Interviewer: The target is 6-carboxy-5,6,7,8-tetrahydropterin synthase: MITVTVKHHMSAGHRILGLDGPGSKCANLHGHTFGIEWTFRTDSTDVGAIEFAAVKATLRGWIDEHMDHGYLVDIGDVVLRDFLVAQDLKCFMVSGPPTTERIAATIAHATGRLVAANLIRVTVTEGPHNAATWEAEQ

The starting nanobody, numbered sequentially rather than by an antibody scheme: EVQLVESGGGLVQAGGSLRLSCAASGFTVSEDNMGWYRQAPGKQRVVVASIDGQGFIGYPDSVKGRFTISRDNAKNTVYLQMNSLKPEDTAVYYCAKFGRTISEYDHWGQGTQVTVSS

In silico complex, binder last:
């Protein structure tokens, strides 16, 4: 099995409401540089290099357009969502808390619509200590 | 032109069920952020179910396990199945398409009244 990896990053704000215990501090609006790593399976060793240059440009462009320098917002967080929209500030809406896990899954699903390559994994890192990985099911 | 038409509201006794429908036109429900809001008299409009463009679903704790959002892509329709209804669920229920910018501002239906009697 041959895999090809595409990397990018984004600076984005988020908050996660309704957590108890140590995670409750995430209810403050805050930001991270999120690292993003896509892993694709390929059967080719030669022609795929040209294809993956285009895949890389598409995926990085989508992150830059929709998420980078914006806010990742739970649709149900009406206070934050309405404020951002009313101020014409960049936001990307998700259904449920914008945890690292949901961000990884969201990016994976978007990737399936954007490119035809065989995506097997997306890893999102949040600062130096946290990561979440989405993996394609067999 | 985006249009959202809600139906299925009415009067129901506590413990009962209703299914709300939202017929959409002017866009494809499967690719957009959609949801159901409710507004009780004198209160803010709040989300009770959402489904985003990636297919992920969210519910607040107050309705989780009782309400279910779904969509029928062939009919371009979004549903809210409401079970185990309580008097505090009494509200006007709105279907919404959520925009991200002023030019893509939220589109709302006219709402449908749900009244739950004890």

Designer: All structures and binding effects here are computed, with none measured experimentally.

Interviewer: What happens with tryptophan in place of Phe56 and glutamine in place of Gly58, in the binder's CDR2?

Designer: Both original backbones hydrogen-bond to target Ser95, and Phe56 rests against target Ala105, Thr106 and His109. The pair is predicted to be severely damaging. No reliable binding pose emerges. Crowding is plausible, but neither swap can be blamed alone.

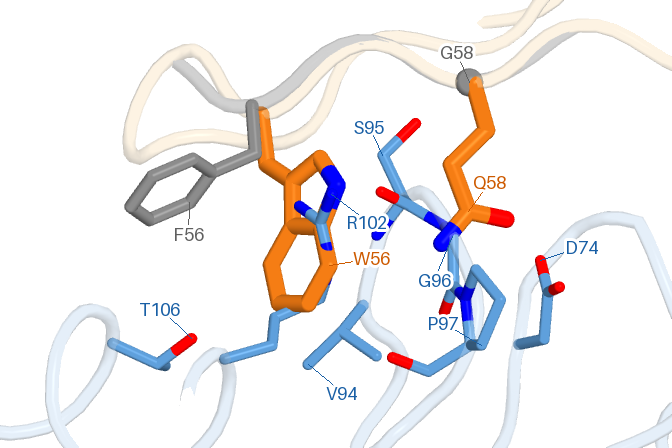
Trp56 and Gln58 (orange, old side chains gray) are overlaid on the earlier pose near target Ser95, Arg102 and Thr106 (blue). In every panel, a dashed line is a polar contact in that particular model; the text goes by what most predictions agree on, which may be fewer bonds.

Interviewer: And proline in place of Gly53?

Designer: This CDR2 glycine's backbone hydrogen-bonds to target Arg113. Predicted binding is far stronger, and the mutant becomes the current lead. The proline backbone bonds to target His109 instead, and binder Val47 gains contact with target Val78. Proline may stiffen the loop in a suitable shape.

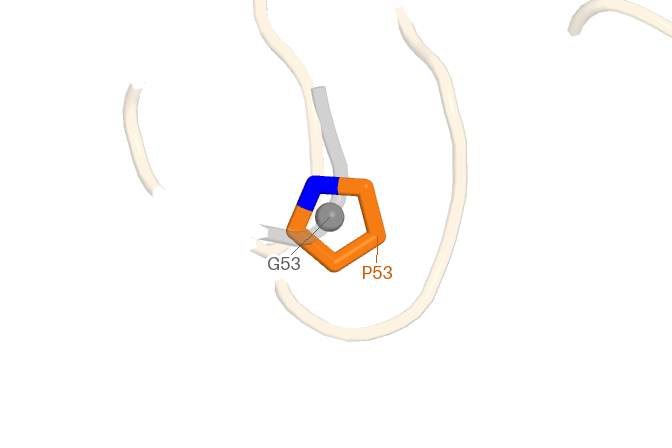
Proline replaces Gly53, with no target residue near enough to draw.

Interviewer: What about glutamine in place of Phe56?

Designer: The ring now lies against Arg102 and Ala105 on a target helix. The mutant underperforms in silico. Glutamine hydrogen-bonds to target Thr106, but Pro53 loses its bond to the target. A polar amide probably replaces the ring's hydrophobic packing poorly.

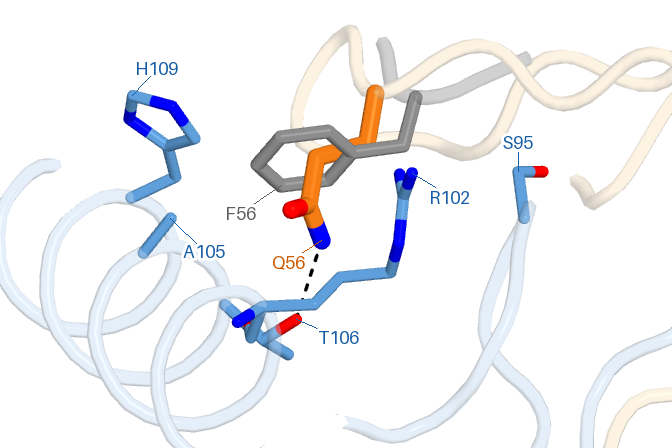
Glutamine replaces Phe56 beside target Arg102, Ala105 and Thr106.

Interviewer: In CDR1, glutamate in place of Asn33?

Designer: Asn33 touches target Ile75. The swap is predicted to be very harmful, leaving no dependable pose. Burying a charge beside that hydrophobic side chain is likely costly.

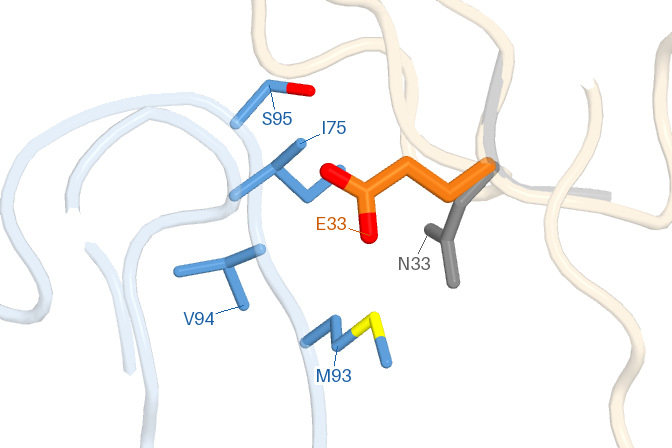
Glu33, replacing asparagine, is overlaid on the earlier pose near target Ile75 and Met93.

Interviewer: How does tyrosine in place of Phe56 fare?

Designer: Against the current lead, whose ring meets target Arg102 and Ala105, predicted binding is far weaker. The complex cannot be modelled with confidence. Only a hydroxyl is added, suggesting little tolerance for extra length or polarity.

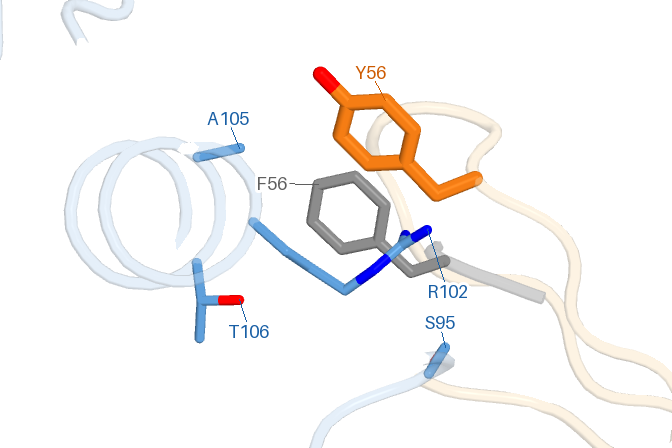
Tyrosine replaces Phe56 near target Ser95, Arg102 and Ala105.

Interviewer: Leucine in place of Asn33, with alanine in place of Gln54?

Designer: Asn33 contacts target Ile75, and Gln54 contacts target Thr106 and His109. The combination is predicted to be advantageous and becomes the current lead. Leu33 reaches target Ile75, Met93 and Ser95, while Ala54 retains the His109 contact. Binder Arg100 gains packing against target Phe92 and hydrogen bonds to the target's Met93 backbone. Leucine plausibly suits this hydrophobic patch, though neither swap's contribution is isolated.

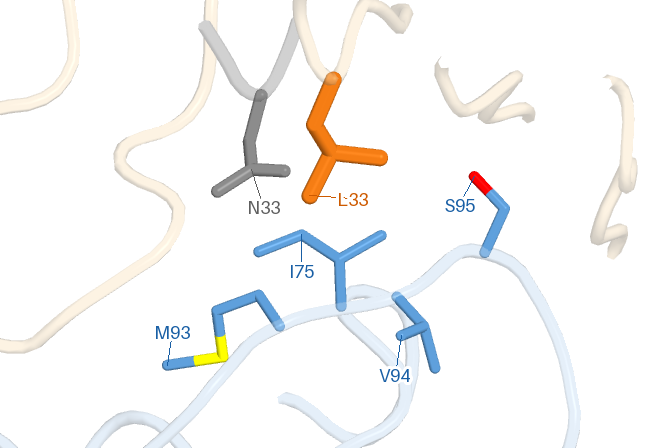
Leucine replaces Asn33 beside target Ile75, Met93 and Ser95.

Interviewer: What does glutamine in place of Ser50 do?

Designer: This CDR2 serine hydrogen-bonds to target Ser95. The mutant underperforms badly in silico and has no trustworthy pose. Glutamine may be too long to make that close bond.

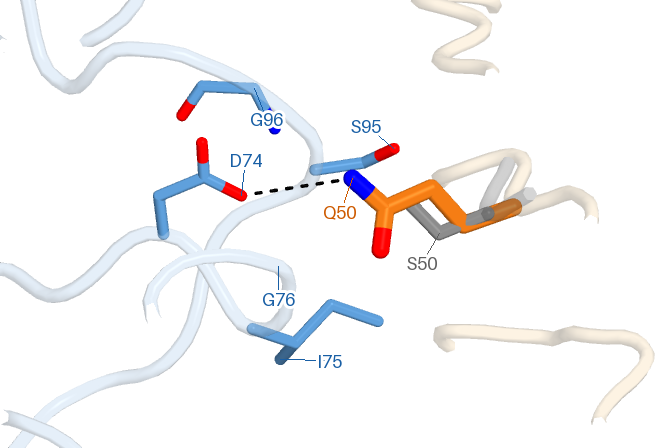
Glutamine replaces Ser50 near target Ile75, Gly76 and Ser95.

Interviewer: In CDR3, proline in place of Phe98 and tryptophan in place of Arg100?

Designer: Phe98 touches target Ile75, while Arg100 engages target Phe92 and the Met93 backbone. Together the swaps are predicted to be harmful. Pro98 keeps the Ile75 contact and Trp100 meets target Cys91 and Phe92, but the bonds to Met93 disappear. Losing that attachment to the strand may explain the decline, though proline could also distort the loop.

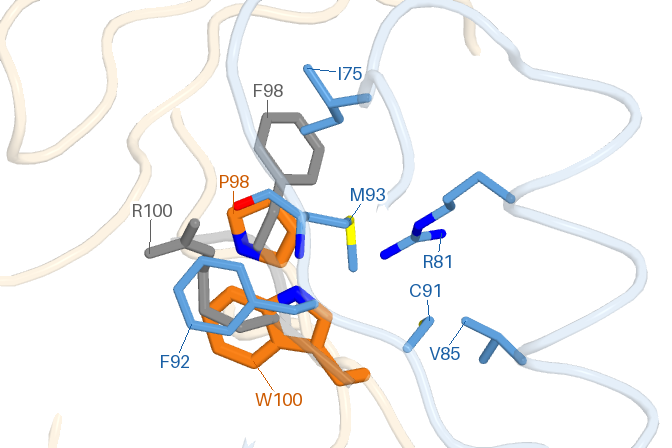
Pro98 and Trp100 appear near target Ile75, Cys91 and Phe92, with the old binder overlaid on the new pose.

Interviewer: Alanine in place of Gly58?

Designer: Gly58 only grazes target Ser95 and Gly96. The swap is predicted to be tolerated, without benefit, so glycine stays. Alanine brushes the same residues and target Arg102, so there seems to be room for a methyl group.

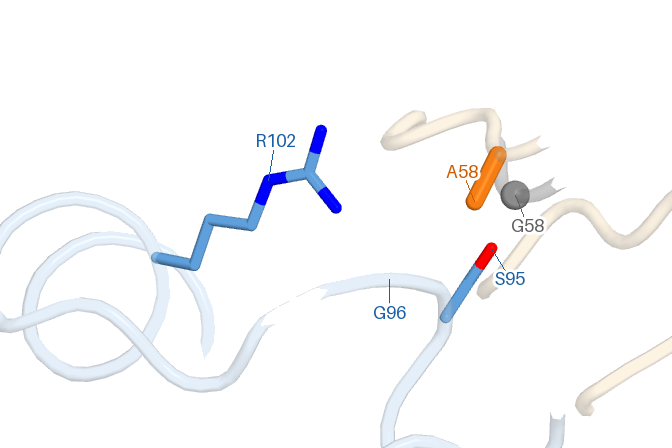
Alanine replaces Gly58 near target Ser95, Gly96 and Arg102.

Interviewer: And alanine in place of the binder's Ile102?

Designer: That CDR3 residue leans on target Val85 and Asp88. Predicted binding is essentially unchanged, and the current lead stands. Alanine keeps only the Val85 contact, suggesting the extra bulk contributes little.

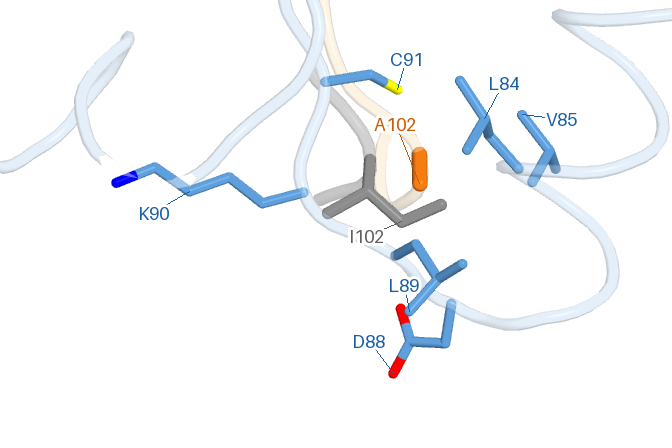
Alanine replaces Ile102 near target Val85, Asp88 and Leu89.

Interviewer: What about aspartate in place of Ile57?

Designer: Ile57 has only faint contact with target Ser95, Gly96 and Arg102. The swap is predicted to be harmless but is not kept. The aspartate backbone hydrogen-bonds to target Arg102, while binder Ala54 loses target His109; these changes may cancel out.

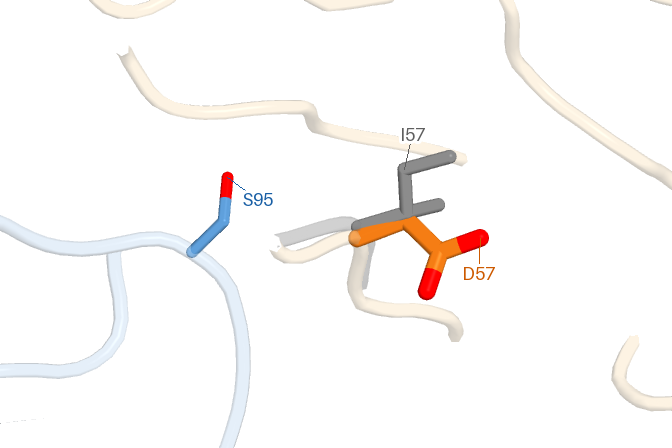
Aspartate replaces Ile57 near target Ser95.

Interviewer: Leucine in place of Asp52?

Designer: Asp52 sits against target Ser95, hydrogen-bonding through both backbone and side chain. Predicted binding is much weaker, with no convincing pose. Leucine's side chain cannot hydrogen-bond and probably fits this polar spot poorly.

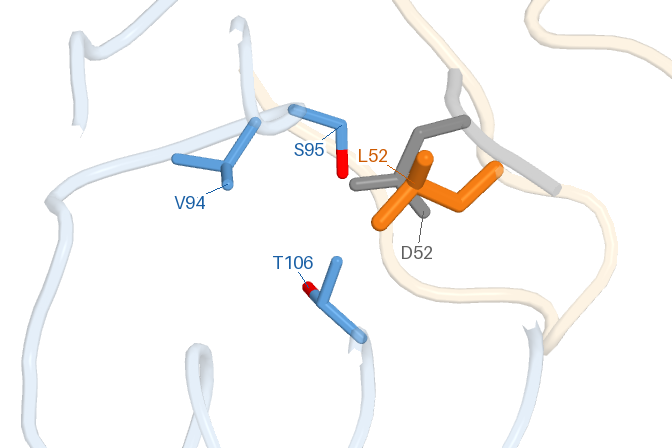
Leucine replaces Asp52 near target Val94, Ser95 and Thr106.

Interviewer: How about lysine in place of Ile57, with tryptophan in place of Arg100?

Designer: Ile57 is peripheral, whereas Arg100 holds target Phe92 and Met93. This mutant underperforms in silico. Lys57 skims target Ser95, and Trp100 contacts target Trp62, Phe92 and Thr106 without bonding to Met93. Both Trp100 mutants lose those bonds, which implicates that swap without isolating it.

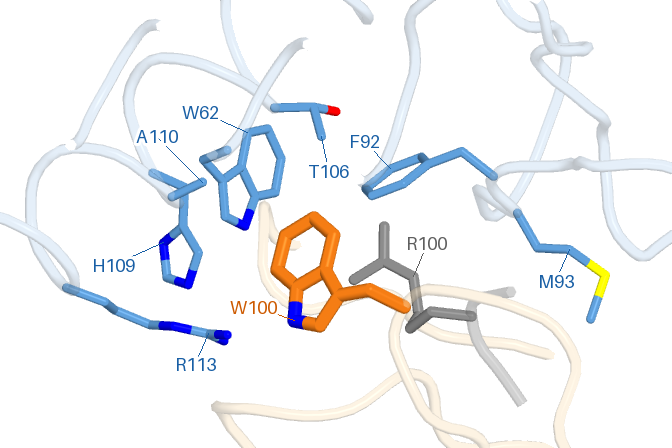
Tryptophan replaces Arg100 among target Trp62, Phe92, Met93 and Thr106.

Interviewer: Histidine in place of Ile51?

Designer: Ile51 hydrogen-bonds to target Ser95 through its backbone. The predicted effect is neutral, so isoleucine remains. Histidine preserves the bond, presumably because it depends little on the side chain.

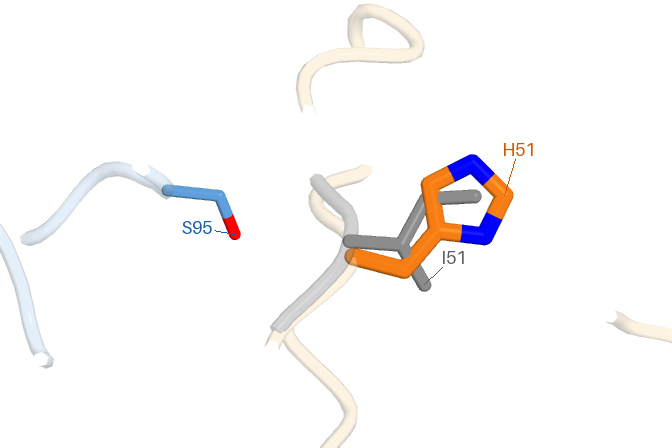
Histidine replaces Ile51 near target Ser95.

Interviewer: And leucine in place of Phe56?

Designer: Phe56 still rests on target Arg102 and Ala105. The mutant outperforms the current lead in silico and replaces it. Leucine keeps both contacts, and backbone bonding to target Ser95 shifts from binder Ile51 and Asp52 to Ser50, Leu56 and Gly58. Asp52's side-chain bond also goes. A smaller, still nonpolar residue may let CDR2 settle better, consistent with the results for glutamine, tyrosine and the tryptophan-containing pair.

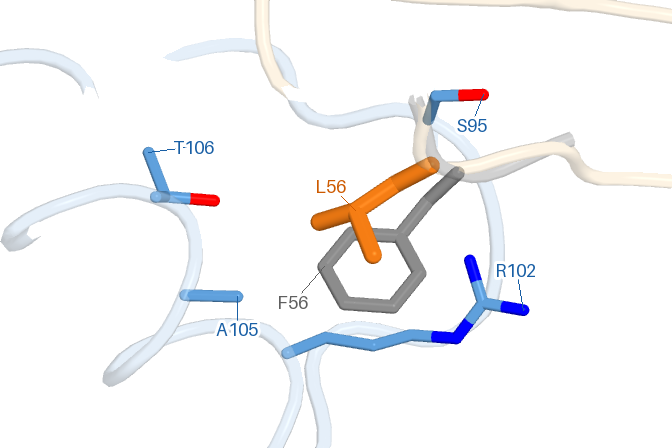
Leucine replaces Phe56 beside target Ser95, Arg102 and Ala105.

Interviewer: Asparagine in place of Pro53, with leucine in place of Gly99?

Designer: Pro53 now lies against target His109, and Gly99 scarcely reaches target Arg81 and Met93. The pair is predicted to be damaging and is dropped. Asn53 keeps the His109 contact and adds a backbone bond, Leu99 presses against Arg81 and Met93, and binder Ser50 rearranges its bonding to target Ser95. These contacts don't explain the decline; lost proline rigidity is one possibility.

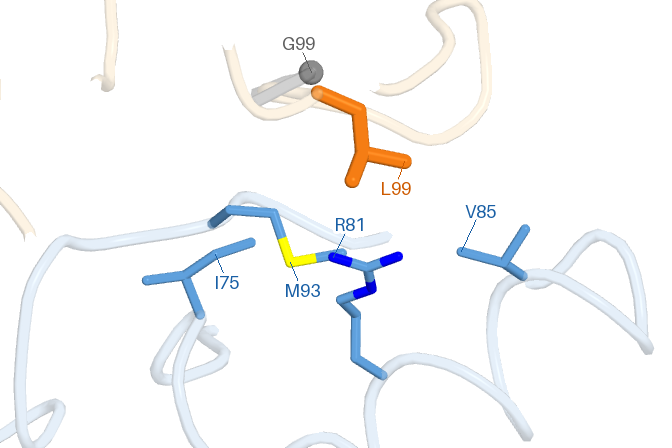
Leucine replaces Gly99 near target Arg81, Val85 and Met93.

Interviewer: Which design ranks highest overall?

Designer: The one carrying Leu33, Pro53, Ala54 and Leu56, with predicted binding far stronger than the start's: EVQLVESGGGLVQAGGSLRLSCAASGFTVSEDLMGWYRQAPGKQRVVVASIDPAGLIGYPDSVKGRFTISRDNAKNTVYLQMNSLKPEDTAVYYCAKFGRTISEYDHWGQGTQVTVSS

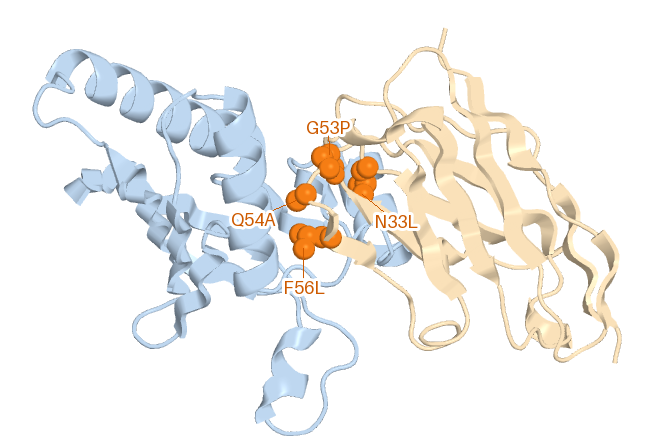
The whole complex shows the target in pale blue, the binder in pale orange and side chains differing from the start as orange spheres.

Interviewer: What does this target want from a binder?

Designer: The predictions favor hydrophobic cover for target Ile75 and Met93, supplied here by binder Leu33 with Phe98 alongside, and a CDR2 that hydrogen-bonds to target Ser95. In that loop they favor small, polar Ser50 and Asp52, rigid Pro53 beside target His109, and a compact nonpolar residue at 56 against target Arg102 and Ala105. In CDR3, Arg100 appears worth keeping for its bonds to the target's Met93 backbone. Binder Asp106 also forms a modelled salt bridge with target Arg81, though no swap tests it.

Binder positions 51, 57, 58 and 102 each tolerate a swap without gain. The predictions disfavor negative charge at 33, a long side chain at 50, a hydrophobic one at 52, polar or larger residues at 56, and probably tryptophan at 100.